Biochemist: The target is a bacterial citrate lyase acyl carrier protein: MEIYNKGIAGTLESSDAMITVEPNESGIELYVDSVVMNVYGRQIKELILKTLATLEVAKAKVTVIDKGALECTLKARLECAVYRSCDASRKNIPWENI

The starting antibody Fv is: VH: QVQLVQSGAEVKKPGSSVKVSCKASGGSFSSSDISWVRQAPGQGLEYLGYIEVFNGYTNYNEKFKGRVTITADKSTSTAYMELSSLRSEDTAVYYCARELYIVSPGGGQDVVWGQGTMVTVSS VL: DVVMTQSPLSLPVTLGQPASISCRSSQSLLSSYGFTYLNWFQQRPGQSPRRLIYKVSNRDSGVPDRFSGSGSGTDFTLKISRVEAEDVGVYYCMQDLNGLWTFGQGTKLEIK

Where do they meet?

Structural biologist: Along the target's helical stretch from Met37 to Ala53, the neighbouring strand from Ile28 to Asp33, and around Glu71. Every structure and binding effect here is computed, not measured. Antibody residues carry H: or L: for heavy or light chain, numbered sequentially along each; target residues have no prefix. Each mutant is built on the best design so far, the reference, and only a predicted gain is kept.

Biochemist: What does H:Ser28Arg/L:Tyr33Thr do?

Structural biologist: It is predicted to bind worse. In CDR-H1, H:Ser28 hydrogen-bonds to Tyr31, while in CDR-L1, L:Tyr33 covers Gln43, Ile44, Leu47 and Glu71. The mutant cannot be placed reliably, so its contacts are unknown.

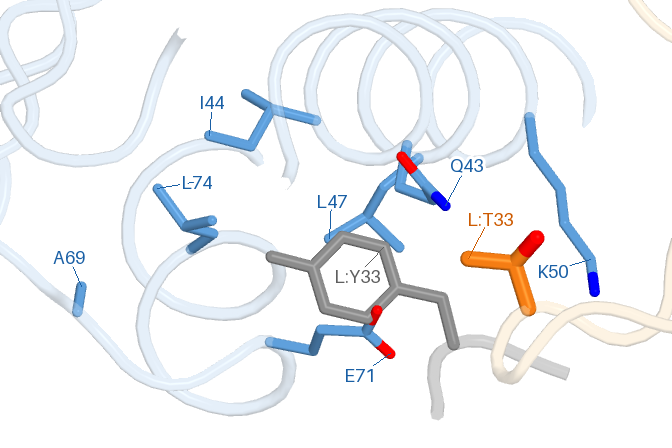
L:Tyr33Thr near Gln43, Ile44, Leu47 and Glu71, with the old side chain gray, the new orange and target residues blue. Throughout, dashed lines are the polar contacts of just the one model drawn; some don't hold up in repeat predictions, and the text doesn't count them.

Biochemist: And H:Ser31Lys?

Structural biologist: A large predicted loss. This CDR-H1 serine rests against Glu29 and Tyr31. Lysine may be too long there, though no dependable model shows it.

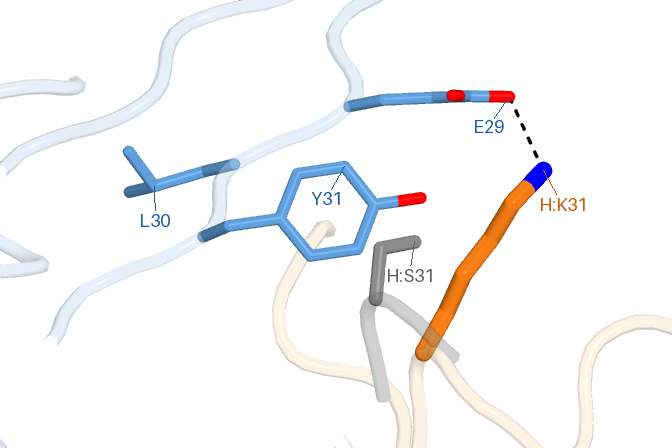
H:Ser31Lys beside Glu29, Leu30 and Tyr31.

Biochemist: H:Ser30Asn/H:Asp33Leu, in the same loop?

Structural biologist: Predicted binding is about unchanged. Asparagine makes fuller contact with Tyr31, while leucine gives up the salt bridge to Lys45. The effects may cancel.

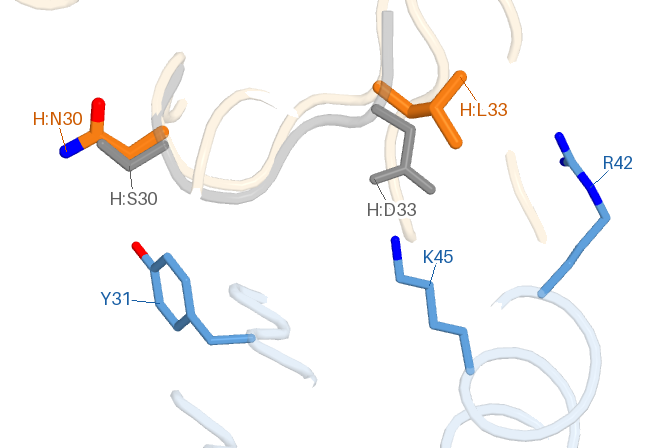
H:Ser30Asn/H:Asp33Leu with Tyr31, Arg42 and Lys45.

Biochemist: What about H:Val103Met/L:Ser31Glu?

Structural biologist: It is expected to hurt. Methionine in CDR-H3 meets Ile28, Leu52 and Ala53, as valine does, and glutamate in CDR-L1 leans more on Gln43. Elsewhere, L:Phe35 leaves Lys50 and L:Gly99 loses its backbone bond to Arg42, but no clear cause emerges.

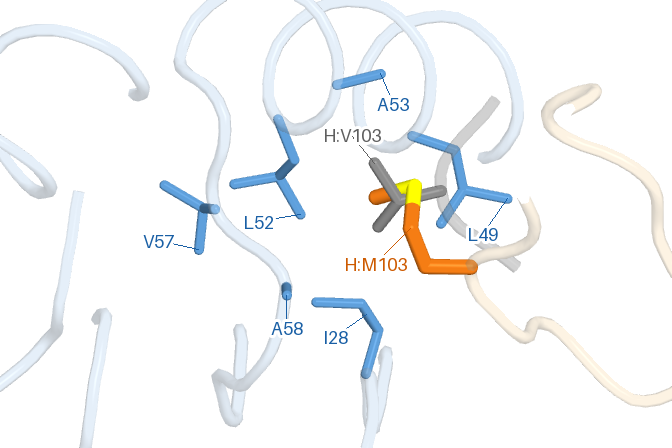
H:Val103Met among Ile28, Leu49, Leu52 and Ala53.

Biochemist: How does L:Ser32Lys/L:Tyr37Phe fare, in CDR-L1?

Structural biologist: It is predicted to bind better and becomes the reference. Lysine lies against Tyr40, which serine only grazes. Phenylalanine lacks the hydroxyl that bonds to Glu46, but keeps contact with Gln43 and Glu46 and adds Arg42. Either mutation could be responsible.

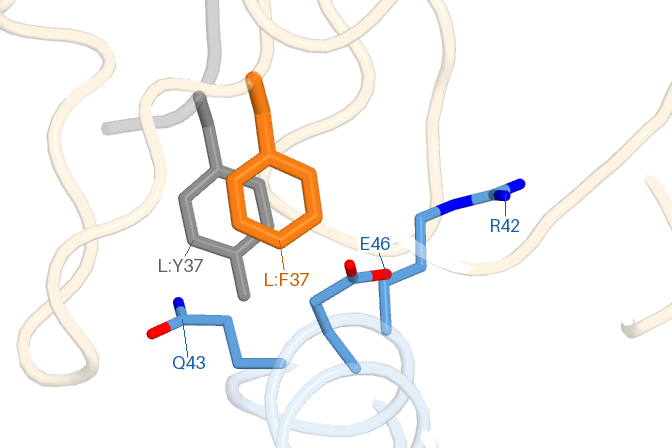
L:Tyr37Phe beside Arg42, Gln43 and Glu46.

Biochemist: And L:Tyr33Lys/L:Phe37Ser?

Structural biologist: That is expected to be a much weaker binder, with no trustworthy placement. It removes one ring from Gln43, Leu47 and Glu71 and another from Arg42, Gln43 and Glu46. Flexible or small polar side chains probably cannot replace those broad surfaces.

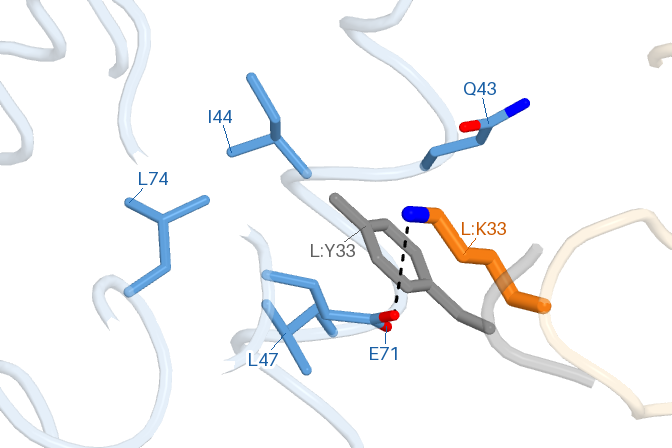
L:Tyr33Lys near Gln43, Leu47 and Glu71.

Biochemist: What of L:Lys32Ser/L:Tyr33Phe?

Structural biologist: A predicted gain, and the new reference. The restored serine trades Tyr40 contact for hydrogen bonds to Gln43. Phenylalanine keeps tyrosine's partners, adds Tyr40, Ile44 and Leu74, and bonds to Gln43 through its backbone. This largely hydrophobic patch may prefer a ring without a hydroxyl, although the mutations are not separated. H:Glu99 and L:Gly99 lose their bonds to Arg42.

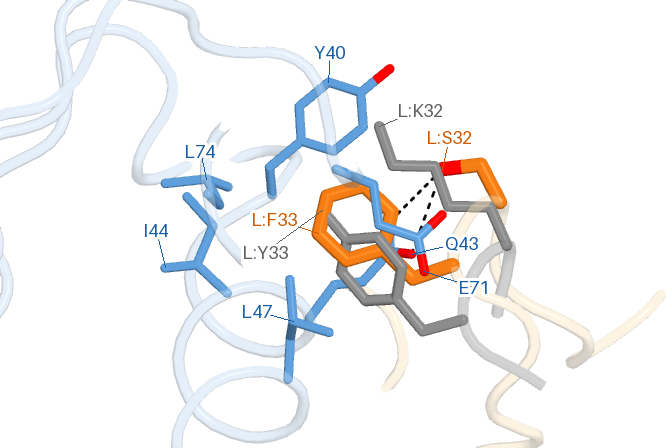
L:Lys32Ser/L:Tyr33Phe with Tyr40, Gln43, Ile44 and Leu74.

Biochemist: H:Phe54Leu/H:Asn59Phe, in CDR-H2?

Structural biologist: It is predicted to bind far worse. Leucine keeps Tyr31 but loses Val32, and H:Phe59 finds no stable partner where asparagine brushes Asn38. H:Ser28 also releases Glu29 and Tyr31, suggesting a looser hold on the strand.

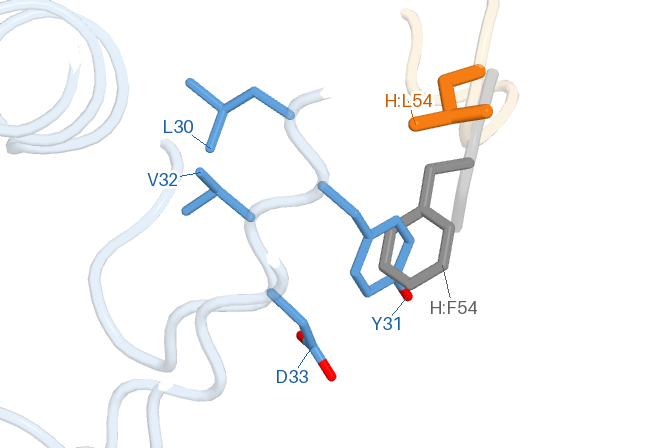
H:Phe54Leu beside Tyr31, Val32 and Asp33.

Biochemist: And H:Val103Ile/L:Phe37Tyr?

Structural biologist: The pair is expected to hurt badly. Isoleucine keeps valine's partners, while tyrosine loses the ring's contact with Arg42. Backbone hydrogen bonds involving Leu30, Gln43 and Glu46 vanish elsewhere, so these small additions may shift the whole fit.

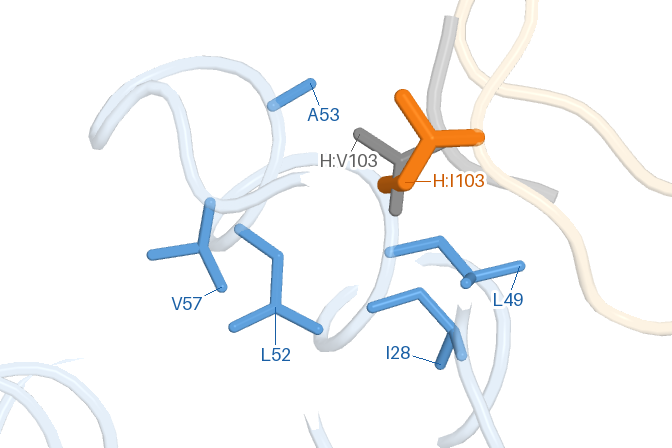
H:Val103Ile among Ile28, Leu52 and Ala53.

Biochemist: What happens with H:Gly106Tyr/L:Lys55Phe?

Structural biologist: A weaker binder is expected. In CDR-H3, glycine skims Glu46 and tyrosine makes no lasting contact. In CDR-L2, phenylalanine still touches Glu46 but cannot form lysine's salt bridge, a plausible cost.

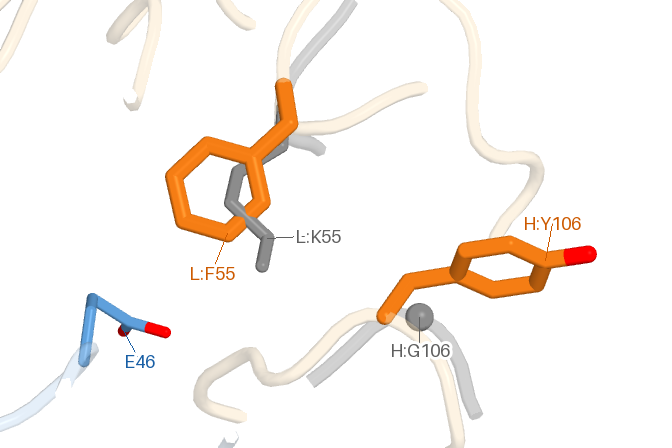
H:Gly106Tyr/L:Lys55Phe with Glu46.

Biochemist: H:Glu52Ile/L:Phe33Lys?

Structural biologist: The predicted loss is large. Isoleucine in CDR-H2 exchanges a salt bridge to Lys45 for contact with Met37. Lysine retains only Gln43 from the ring's patch, probably because a charged chain suits Ile44, Leu47 and Leu74 poorly.

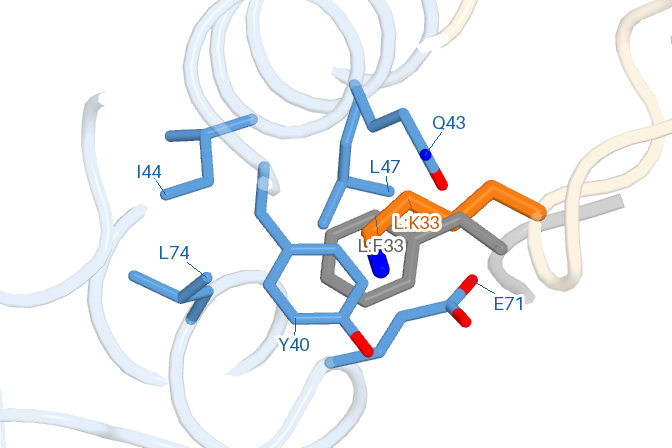
L:Phe33Lys near Gln43, Ile44, Leu47 and Leu74.

Biochemist: How about H:Tyr57Arg/H:Ser104Asp?

Structural biologist: It is predicted to bind about equally well. Arginine in CDR-H2 keeps Met37 but drops Asn38, and aspartate in CDR-H3, like serine, hardly reaches Ala53. The salt bridge from H:Glu52 to Lys45 also goes, without evident net cost.

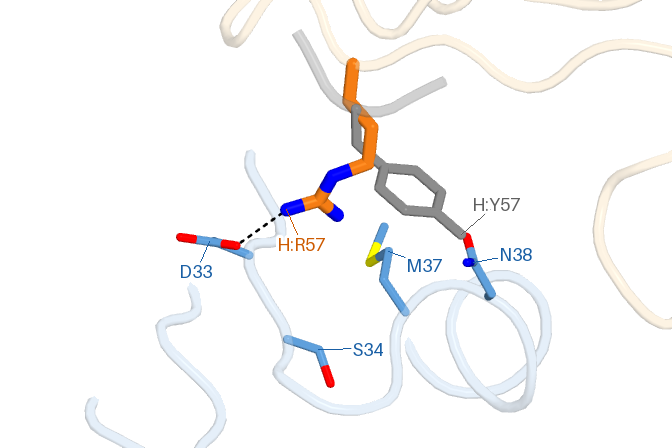
H:Tyr57Arg beside Met37 and Asn38.

Biochemist: And L:Phe37Ala/L:Asp96Tyr?

Structural biologist: Far worse binding is predicted. Alanine abandons the ring's contacts with Arg42, Gln43 and Glu46, and tyrosine in CDR-L3 removes aspartate's salt bridge to Arg42. Heavy-chain residues pick up that arginine, apparently without compensating.

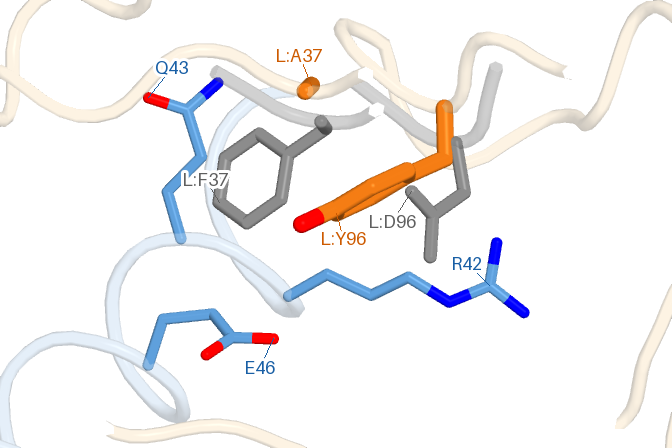
L:Phe37Ala/L:Asp96Tyr with Arg42, Gln43 and Glu46.

Biochemist: What does L:Ser32His/L:Phe33His do?

Structural biologist: It is expected to be a far weaker binder. L:His32 touches Tyr40 instead of bonding to Gln43. L:His33 gains a hydrogen bond to Glu71 but loses Tyr40, Ile44 and Leu74, so a polar ring seems a poor substitute.

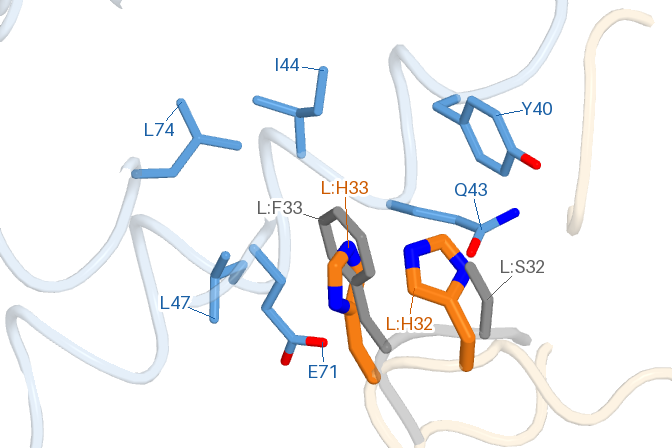
L:Ser32His/L:Phe33His near Tyr40, Gln43 and Glu71.

Biochemist: And H:Glu52His?

Structural biologist: It is expected to help, and joins the reference. Glutamate offers a salt bridge to Lys45; histidine hydrogen-bonds to both Lys45 and the Val32 backbone while resting on Met37. Nearby, H:Phe54 and H:Asn55 engage Asp33, though H:Tyr101 loses its bond to Lys45. Linking strand and helix probably explains the benefit.

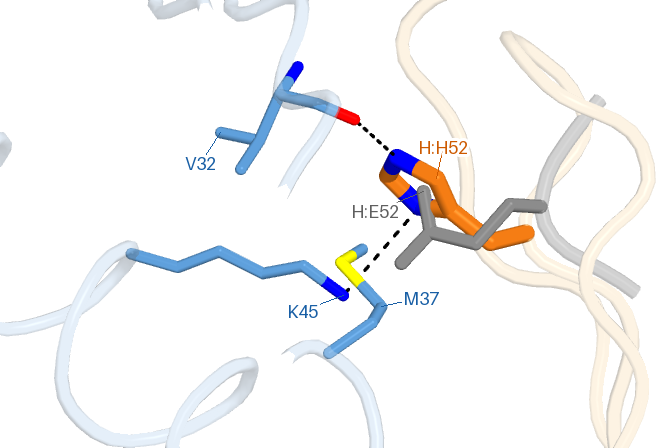
H:Glu52His with Val32, Met37 and Lys45.

Biochemist: L:Leu97Lys, in CDR-L3?

Structural biologist: No real change is predicted. Both side chains merely graze Arg42, so the position seems peripheral.

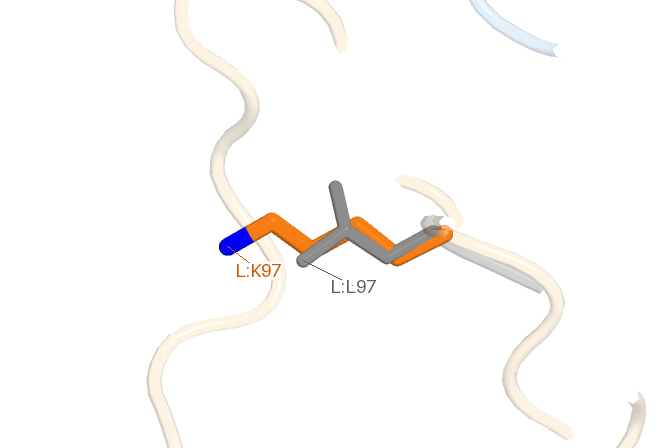
L:Leu97Lys, with no target residue near enough to draw.

Biochemist: What about L:Phe33Ala?

Structural biologist: It is predicted to bind much worse. Alanine vacates the hydrophobic patch, only skimming Lys50 and Glu71, and the neighbouring serines lose their bonds to Gln43. This lone mutation suggests the ring both fills the patch and positions its loop.

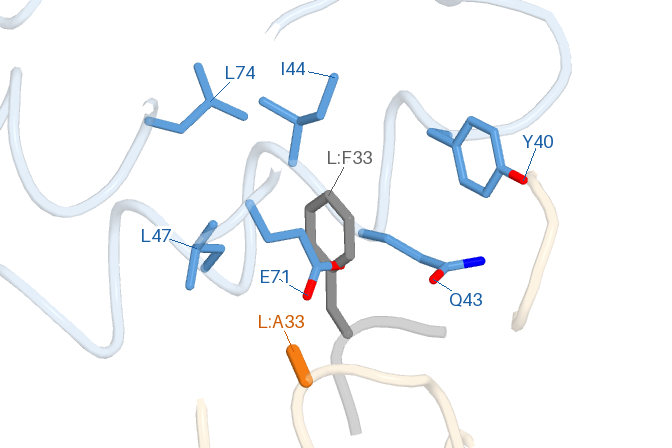
L:Phe33Ala near Tyr40, Gln43, Ile44, Leu47 and Leu74.

Biochemist: And H:Ser31Phe/H:Tyr101Ser?

Structural biologist: A large loss is predicted. Phenylalanine keeps Tyr31 but loses Glu29. In CDR-H3, tyrosine spans Ile28, Leu30, Lys45 and Leu49, whereas serine scarcely reaches Ile28. Crowding at one position and a gap at the other could both contribute.

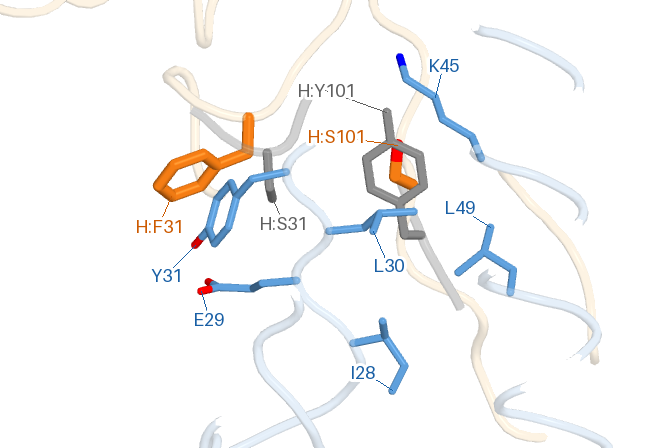
H:Ser31Phe/H:Tyr101Ser with Ile28, Glu29, Tyr31 and Leu49.

Biochemist: Which design is best overall?

Structural biologist: The one carrying H:Glu52His/L:Tyr33Phe/L:Tyr37Phe, predicted to bind far better than the start, with a confidently modelled interface: VH: QVQLVQSGAEVKKPGSSVKVSCKASGGSFSSSDISWVRQAPGQGLEYLGYIHVFNGYTNYNEKFKGRVTITADKSTSTAYMELSSLRSEDTAVYYCARELYIVSPGGGQDVVWGQGTMVTVSS VL: DVVMTQSPLSLPVTLGQPASISCRSSQSLLSSFGFTFLNWFQQRPGQSPRRLIYKVSNRDSGVPDRFSGSGSGTDFTLKISRVEAEDVGVYYCMQDLNGLWTFGQGTKLEIK

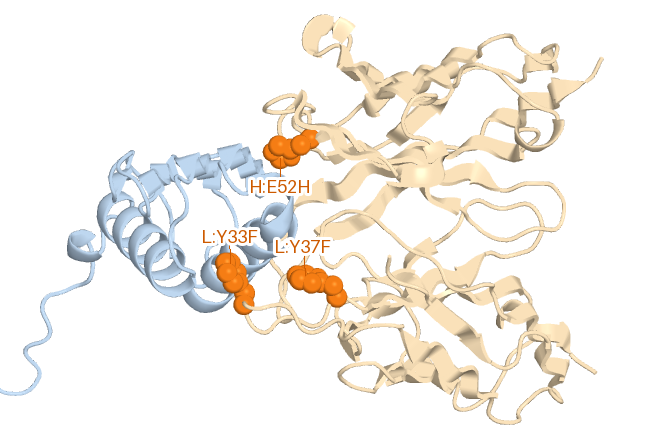
The final complex, target pale blue and binder pale orange, with side chains that differ from the start as orange spheres.

Biochemist: What does this target want from a binder?

Structural biologist: The predictions favor phenylalanine at L:33, against Tyr40, Ile44, Leu47 and Leu74, and at L:37, across Arg42, Gln43 and Glu46. They favor histidine at H:52, between strand and helix. Single mutations support the choices at L:33 and H:52, and serine over lysine at H:31; the rest is inferred from pairs.

Those pairs favor keeping H:Phe54 on the strand, H:Tyr101 and H:Val103 on the hydrophobic surface around Ile28, L:Ser31 and L:Ser32 bonded to Gln43, and L:Lys55 and L:Asp96 opposite the charges of Glu46 and Arg42. The predictions argue against shrinking the contacting rings, putting polar or charged side chains at L:33, and adding bulk at H:31 or H:103.